# Mutating a minibinder against a Nostoc pentapeptide repeat protein

The target was a pentapeptide repeat protein from Nostoc.

Target sequence: MDIEEFFSRLDAGENDFSGVDLSGAVLSEVDLSGINLSGADLSGAILCKTKLGGADLRDANLSGADLRGADLRVTRMEGVNLENANLLEVNWHGAEKYGAYFYNTVMPDGELLTEPNTYG

Starting binder sequence: MKYSKEERDRIFEKIMKFYVAVENGEDSEELRKELEEVLEELVEPEDRDKFKDFVLNVDAKNFDFDEIMN

A model of the two together, with the target as the first chain:
Amino acid sequence: MDIEEFFSRLDAGENDFSGVDLSGAVLSEVDLSGINLSGADLSGAILCKTKLGGADLRDANLSGADLRGADLRVTRMEGVNLENANLLEVNWHGAEKYGAYFYNTVMPDGELLTEPNTYG
Amino acid sequence: MKYSKEERDRIFEKIMKFYVAVENGEDSEELRKELEEVLEELVEPEDRDKFKDFVLNVDAKNFDFDEIMN
């Protein structure tokens, strides 16, 4: 999906972006609270300080994404791929993370997980 | 698992909708009632108190859904 198309639809009040290709998209500091991005390709996306509270990210691909300082409170992250993602200073209190995948992931506290890990 | 995937999905959907309404400053009272109803229907009495602070204060800091539902 074209980034200008994405913002146009978002501004129109659309919420369902399940399965869209937003790989490499620059979405820093955007308010995506409550968005449905389940199954979306967000690989390599720049999501610094993005508001994703209450978002649905089930089975989304966030591999290589930069999420530093993002708000992931009360997100649904079942099956999400966070390989090579940077989660430094992410707030994910209340998030549902069953089956989320971590490998070479910088965790919110700054720890680098260098071994494959599936939450749950 | 103490609760089925379907039960967890139904509960968390109401949690997400209620949370977003509160964070956006929207009227959330109907969504709070819907969340309370699904908790009464699906969550065992001993676990309901673990949702209390979230429902009253929308405080995600002390709310660990994965821990409660396993």
């Amino acid at each position: 999906m074209d980034i200008e198309e994405f913002f146009s639809r978002l501004d129109a009040g659309e919420n369902d972006f399940s399965g869209v290709d937003l790989s490499g998209a620059v979405l820093s500091e955007v308010d995506l609270s409550g968005i449905n991005l389940s199954g979306a390709d967000l690989s390599g996306a720049i999501l610094c300080k993005t508001k994703l509270g209450g978002a649905d990210l089930r089975d989304a691909n966030l591999s290589g994404a930069d999420l530093r300082g993002a708000d992931l409170r009360v997100t649904r992250m079942e099956g999400v791929n966070l390989e090579n993602a940077n989660l430094l200073e992410v707030n994910w209190h209340g998030a549902e993370k069953y089956g989320a995948y971590f490998y070479n992931t910088v965790m919110p506290d700054g720890e680098l997980l260098t071994e494959p890990n599936t939450y749950g | 698992m103490k609760y089925s995937k379907e039960e967890r999905d139904r509960i968390f959907e109401k949690i997400m909708k209620f949370y977003v309404a509160v964070e956006n400053g929207e009227d959330s009272e109907e969504l709070r009632k819907e969340l309370e109803e699904v908790l009464e229907e699906l969550v065992e009495p001993e676990d309901r108190d673990k949702f209390k602070d979230f429902v009253l204060n929308v405080d995600a800091k002390n709310f660990d859904f994965d821990e409660i539902m396993n």

Every structure and binding outcome described here was predicted by computation, not measured.

## F12L and E23D

In the binder's first helix, Phe12 lay against target Val74, Thr75, Arg76 and Glu96, and Glu23 formed a salt bridge with target Arg73. With F12L and E23D, predicted binding went down sharply, and the starting design remained the parent sequence. No reliable complex emerged; perhaps the smaller side chains fell short of their partners.

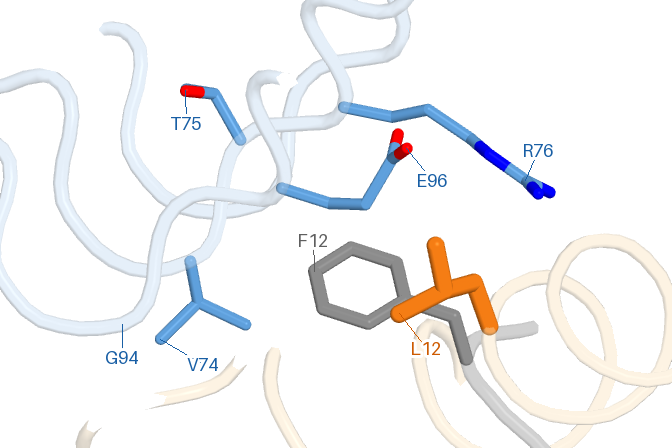
F12L overlaid on the parent pose near target Val74, Arg76 and Glu96, with the old side chain gray, the new one orange and target residues blue. In every panel, a dashed line is a polar contact in that particular model; the text counts only contacts that most of the models share.

## Y19F and F63L

Binder Tyr19 touched target Gly53, Arg73 and Val74 and hydrogen-bonded to the arginine, while binder Phe63, in a loop, grazed target Gly94. Y19F with F63L made for a much worse predicted binder and was dropped. The mutant could not be placed with confidence, so the effects of losing the hydroxyl and the loop's ring stayed unclear.

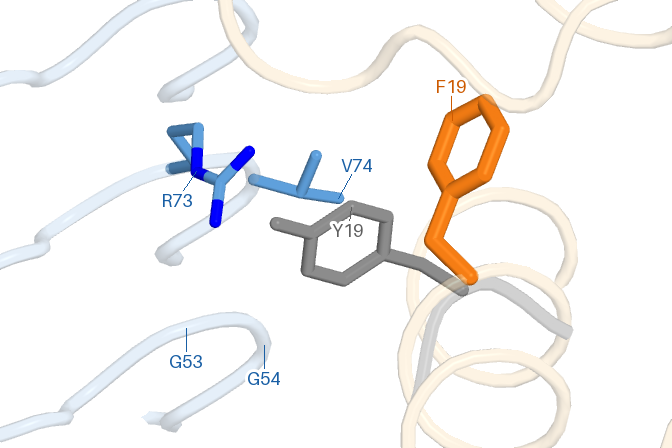
Y19F overlaid on the parent pose beside target Gly53, Arg73 and Val74.

## Y19L and A60K

Y19L removed the ring lying on target Gly53, Arg73 and Val74, and A60K replaced a loop alanine touching target His93. The computed consequence was that binding worsened greatly, and neither was kept. There was no dependable pose, but leucine may have covered the surface poorly, or lysine may have been repelled by target Arg73.

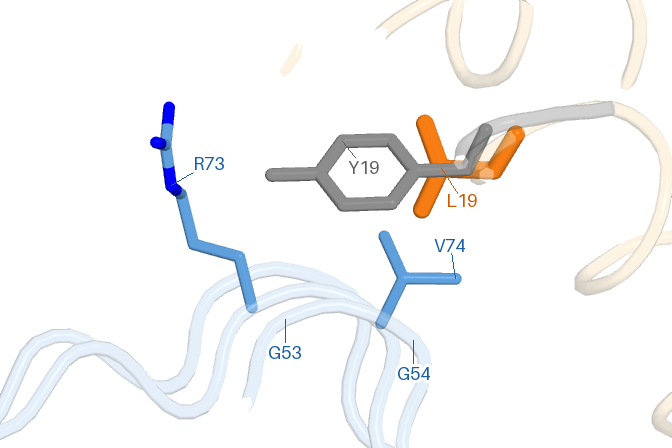
Y19L overlaid on the parent pose near target Gly53, Arg73 and Val74.

## Y19Q, E23A and F65V

Binder Tyr19 and Glu23 both held target Arg73, and Phe65, in the binder's fourth helix, leaned on target Glu96. Y19Q, E23A and F65V rendered the binder far less potent in the prediction and were discarded. No convincing complex formed, plausibly because two rings and a salt bridge went at once.

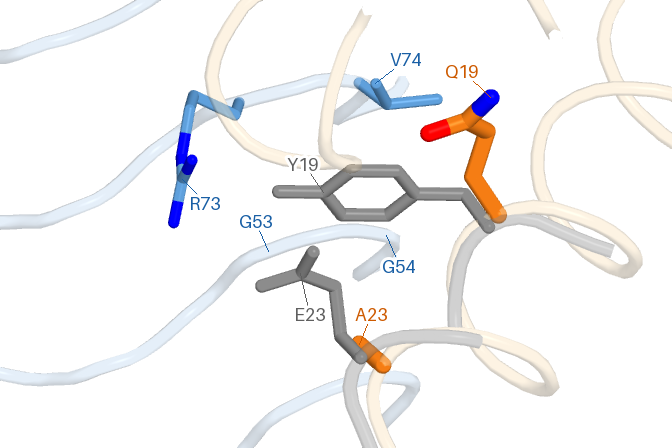
Y19Q and E23A overlaid on the parent pose around target Gly53, Arg73 and Val74.

## Y19F and K61S

Y19F removed the hydroxyl of the tyrosine that bonded to target Arg73, and K61S shortened a loop lysine resting on target His93. The calculations indicated that the pair strongly disfavored complex formation, so the parent sequence stood. The docking was uncertain, though serine may have been too short to replace the lysine's packing.

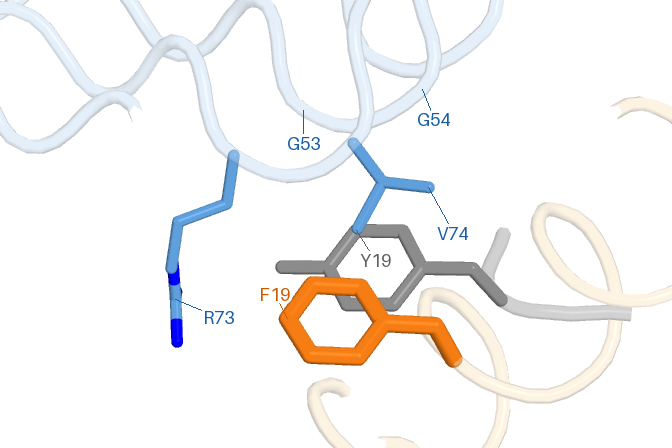
Y19F with target Gly53, Gly54, Arg73 and Val74.

## F12K and E23Q

F12K put a charge where a ring had covered target Val74 through Arg76, and E23Q neutralized the partner of target Arg73. For this mutant, predicted binding strength shrank drastically, and it was set aside. It had no trustworthy pose; both mutations made the helix more positive, which probably suited those arginines badly.

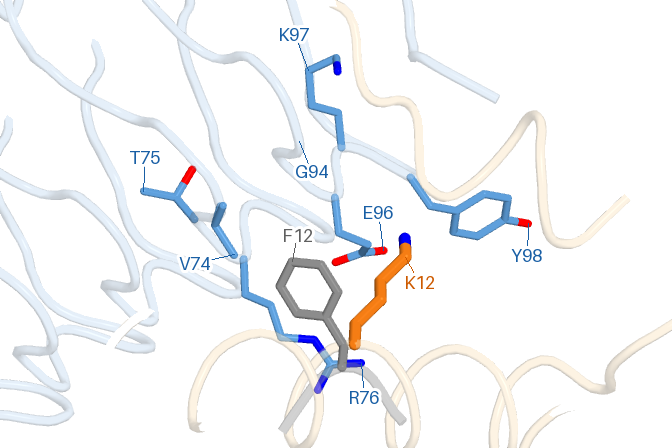
F12K overlaid on the parent pose near target Val74, Arg76 and Glu96.

## D9Q, K61I and F65R

Asp9, in the binder's first helix, formed a salt bridge with target Arg76, while binder Lys61 and Phe65 touched target His93 and Glu96, respectively. With D9Q, K61I and F65R, modelled binding fell steeply, and none was retained. No clear binding mode remained. Losing the salt bridge was one possible cause among three.

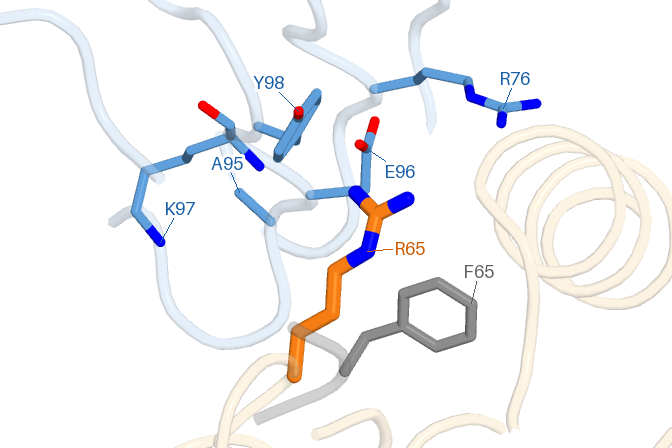
F65R overlaid on the parent pose near target Arg76, Glu96 and Tyr98.

## D9E and A60S

D9E lengthened the acid paired with target Arg76, and A60S added a hydroxyl beside target His93. Together they made for a far poorer predicted binder and were rejected. The complex was too uncertain to interpret, but since charge was conserved, salt-bridge geometry or the loop's added polarity may have mattered.

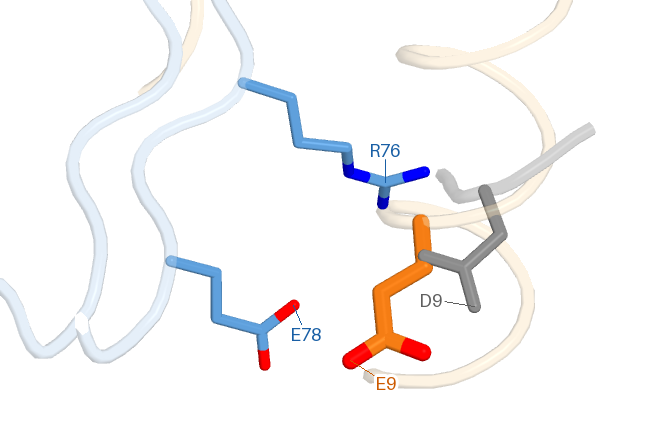
D9E overlaid on the parent pose beside target Arg76 and Glu78.

## D9P and F12Y

D9P and F12Y altered two binder residues that both contacted target Arg76. Here the consequence was much worse computed binding, leaving the parent sequence unchanged. No credible pose was found. Proline removed the charge and probably disturbed the helix, obscuring any effect of the tyrosine.

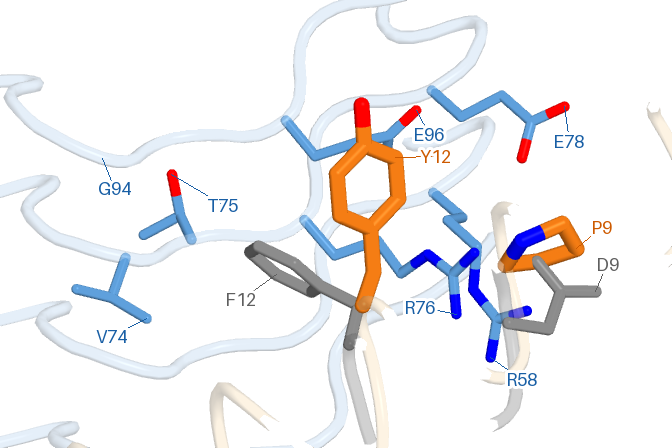
F12Y and D9P overlaid on the parent pose near target Val74, Arg76 and Glu78.

## M16Q and Y19F

Met16, in the binder's first helix, lay against target Asp56 and Arg76, and binder Tyr19 hydrogen-bonded to target Arg73. M16Q and Y19F rendered the binder more potent in the prediction, and this mutant became the parent sequence.

Gln16 hydrogen-bonded to the backbone of target Gly54 and Ala55. Phe19 lost the tyrosine's hydrogen bond but covered target Gly53, Gly54, Arg73 and Val74, so the hydroxyl was dispensable here. Because Y19F had fared badly with other partners, glutamine was the likelier source of the gain, its amide satisfying exposed backbone groups as methionine could not. It was not tested alone, however.

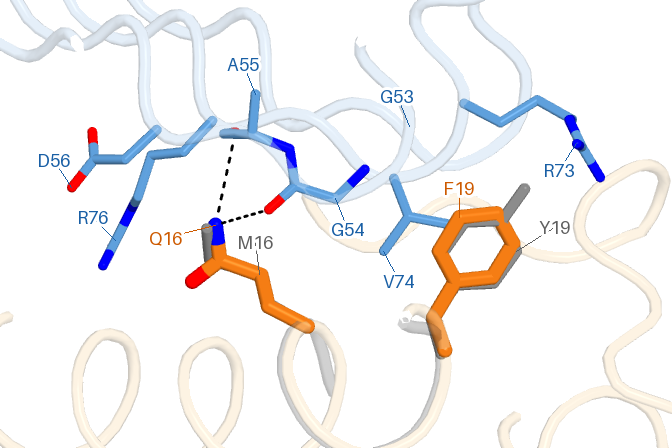
Y19F and M16Q with target Gly54, Ala55, Asp56, Arg73 and Val74.

## V20A, E23G and N24P

Toward the end of the binder's first helix, Val20 touched target Gly34 and Gly54, Glu23 paired with target Arg73, and Asn24 had no lasting contact. With V20A, E23G and N24P, predicted binding dropped severely, and all were discarded. The placement was unreliable; besides trimming contacts, the mutations may have frayed the helix through glycine and proline.

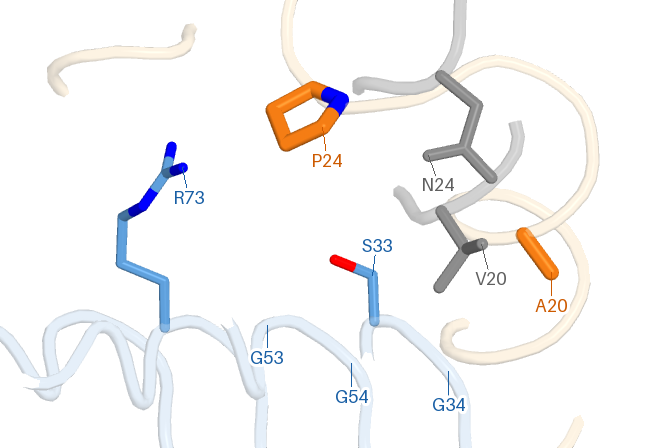
V20A and N24P overlaid on the parent pose near target Gly34, Gly54 and Arg73.

## K61H, F65Y and D66H

Binder Lys61 touched target His93, and binder Phe65 and Asp66 met target Glu96, the aspartate also bonding to the backbone of target Lys97. K61H, F65Y and D66H made for a worse predicted binder and were not adopted.

His61 kept its contact, but Tyr65 only brushed target Gly94 and Glu96. His66 hydrogen-bonded to target Glu96 and touched target Tyr98 and Tyr119, giving up the backbone bond. Elsewhere, binder Gln16 gained a bond to the backbone of target Val74, while binder Lys5 lost its salt bridge to target Glu78. The losses apparently outweighed both the new contacts and the relief of some like-charge repulsion.

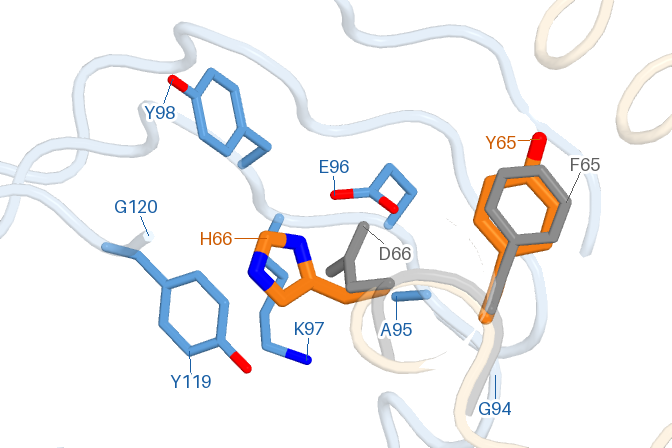
D66H and F65Y with target Glu96, Lys97, Tyr98 and Tyr119.

## D9I and F19L

D9I removed the acid facing target Arg76, and F19L removed the ring over target Gly53, Gly54, Arg73 and Val74. By calculation, they heavily disfavored complex formation, and the parent sequence stayed. No well-defined complex resulted; either the lost charge pair or the lost flat surface could have been responsible.

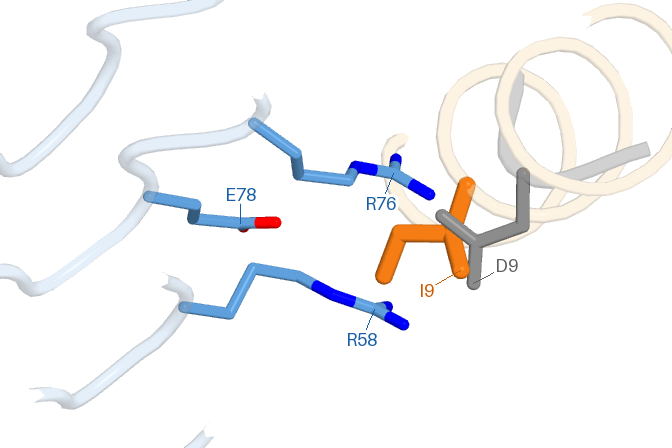
D9I overlaid on the parent pose near target Arg58, Arg76 and Glu78.

## A60P and N70Q

Binder Ala60 touched only target His93, and the binder's terminal Asn70 had no persistent contact. For the A60P and N70Q mutant, predicted binding strength grew, and both mutations joined the parent sequence.

Pro60 reached target Arg73 and Val74 as well as His93, whereas Gln70 still had no steady partner. Although the mutations were not separated, this suggested that proline's ring supplied useful nonpolar surface and perhaps stiffened the loop.

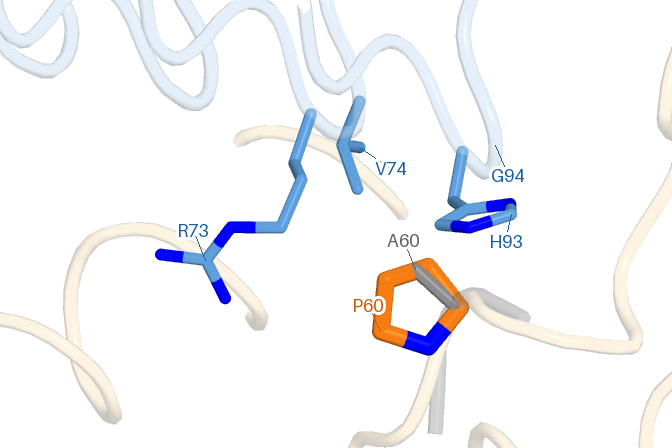
A60P with target Arg73, Val74, His93 and Gly94.

## I15M and E23Q

In the binder's first helix, Ile15 skimmed target Val74 and Glu23 still paired with target Arg73. The predicted consequence of I15M and E23Q was that binding worsened greatly, so the pair was dropped. The pose was doubtful, but the lost salt bridge was a reasonable suspect, since an amide cannot offer arginine a countercharge.

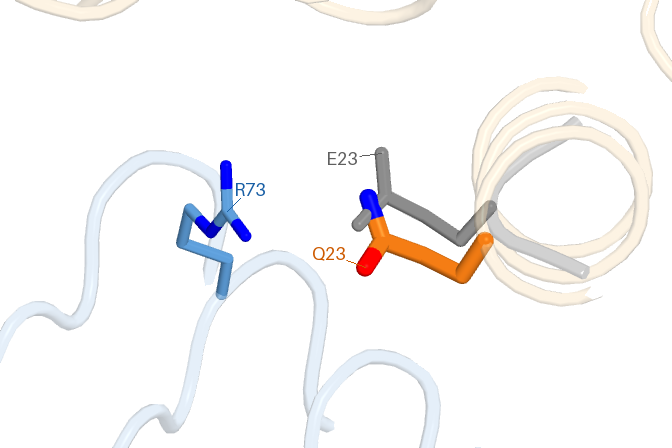
E23Q with target Arg73.

## R10K and F63V

Arg10, in the binder's first helix, had no stable target contact, while the backbone of binder Phe63 now hydrogen-bonded to that of target Gly94. R10K and F63V rendered the modelled binder much less potent and were not kept. No reliable pose emerged, and the contacts did not explain why, as a backbone bond needs no particular side chain.

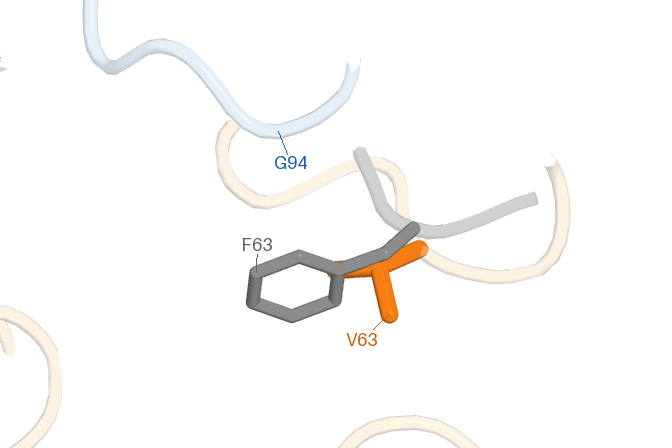
F63V with target Gly94.

## P60Q and D66G

Binder Pro60 sat against target Arg73, Val74 and His93. Binder Asp66 touched target Glu96 and Tyr119 and held target Lys97 through a backbone hydrogen bond and a salt bridge. The calculations indicated that P60Q with D66G strongly disfavored the complex, and the parent sequence was retained.

Gln60 scarcely reached target His93, and Gly66 made no steady contact. Binder Lys5, Val20 and Phe65 lost their holds on target Glu78, Gly54 and Glu96, respectively, although binder Gln16 and Phe54 gained contacts with target Val74. Such scattered changes suggested that the binder had shifted after losing two supports.

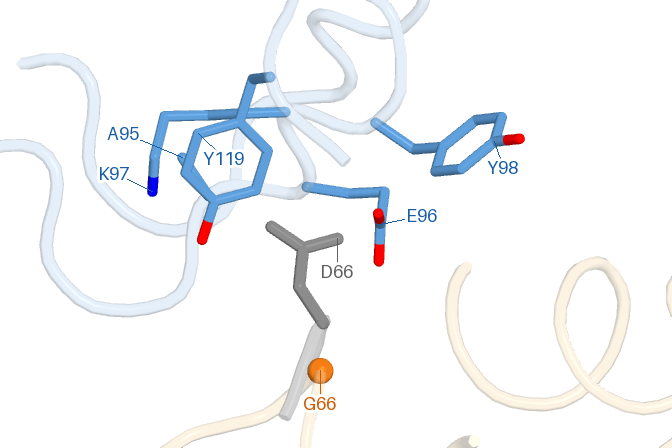
D66G with target Glu96, Lys97, Tyr98 and Tyr119.

## I15M, F18Y and F63V

Binder Ile15 lightly touched target Val74, Phe18 in the same helix had no consistent contact, and binder Phe63 shared a backbone bond with target Gly94. With I15M, F18Y and F63V, computed binding strength grew, making this the parent sequence.

Met15 still only grazed target Val74, Tyr18 found no steady partner, and Val63 merely brushed target Gly94. The new packing lay elsewhere: binder Phe12 reached target Ala95, and Phe54, in the binder's third helix, met target Val74. Binder Glu23 also came near the like-charged target Asp71. Internal repacking may have adjusted the binding face, and since I15M and F63V had each appeared in a much poorer mutant, their effects seemed tied to the accompanying mutations.

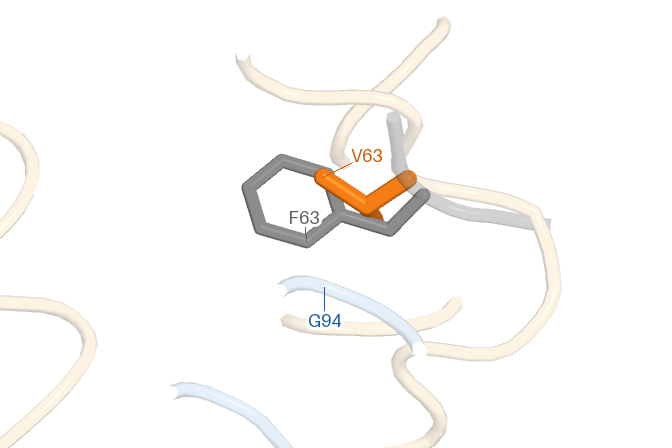
F63V beside target Gly94.

## D9W, V20I and D64L

Binder Asp9 paired with target Arg76, binder Val20 rested on target Gly34 and Gly54, and Asp64, in the binder's loop, skimmed target Tyr119. With D9W, V20I and D64L, predicted binding went down sharply, and none was carried forward. No dependable complex appeared; the lost salt bridge or added bulk may have spoiled the fit.

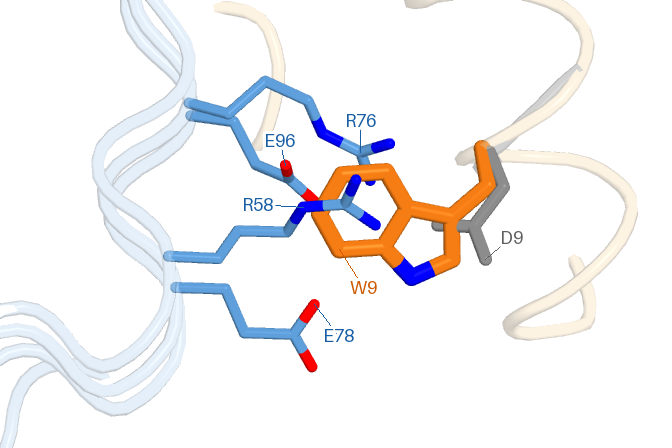
D9W overlaid on the parent pose near target Arg58, Arg76, Glu78 and Glu96.

## I15M, M16Q, F18Y, Y19F, A60P, F63V and N70Q together

The best design carried these seven mutations and was predicted to bind far better than the starting one, with a confidently modelled interface.

Final binder sequence: MKYSKEERDRIFEKMQKYFVAVENGEDSEELRKELEEVLEELVEPEDRDKFKDFVLNVDPKNVDFDEIMQ

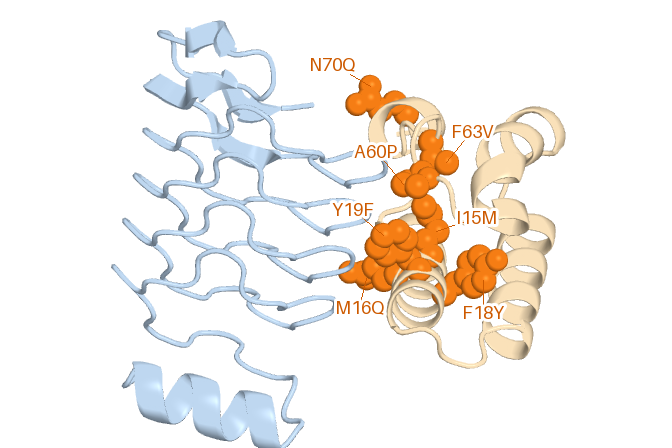
The final complex, with the target pale blue, the binder pale orange and side chains that differ from the start as orange spheres.

## What the predictions favored

Along the binder's first helix, the predictions favored aromatic rings flanked by charge pairs. Phe12 covered target Val74 through Arg76, Ala95 and Glu96, and Phe19 covered target Gly53, Arg73 and Val74. Binder Lys5, Asp9 and Glu23 paired with target Glu78, Arg76 and Arg73, respectively. Around target Gly54, the preferred designs offered an amide for backbone hydrogen bonds, Gln16, and a compact nonpolar side chain, Val20.

In the binder's later loop and fourth helix, they favored Pro60 and Lys61 against target His93, Phe65 against target Glu96, and Asp66, which finally paired with target Lys97 and bonded to the backbone of that residue and Tyr98.

The changes to avoid were replacing binder Asp9 or Glu23, even with the other acid, substituting Phe12, removing the ring at position 19, and giving up Pro60 and Asp66. Proline or glycine in the first helix also accompanied large predicted losses. Every mutant combined several mutations, so these preferences were inferences from combinations.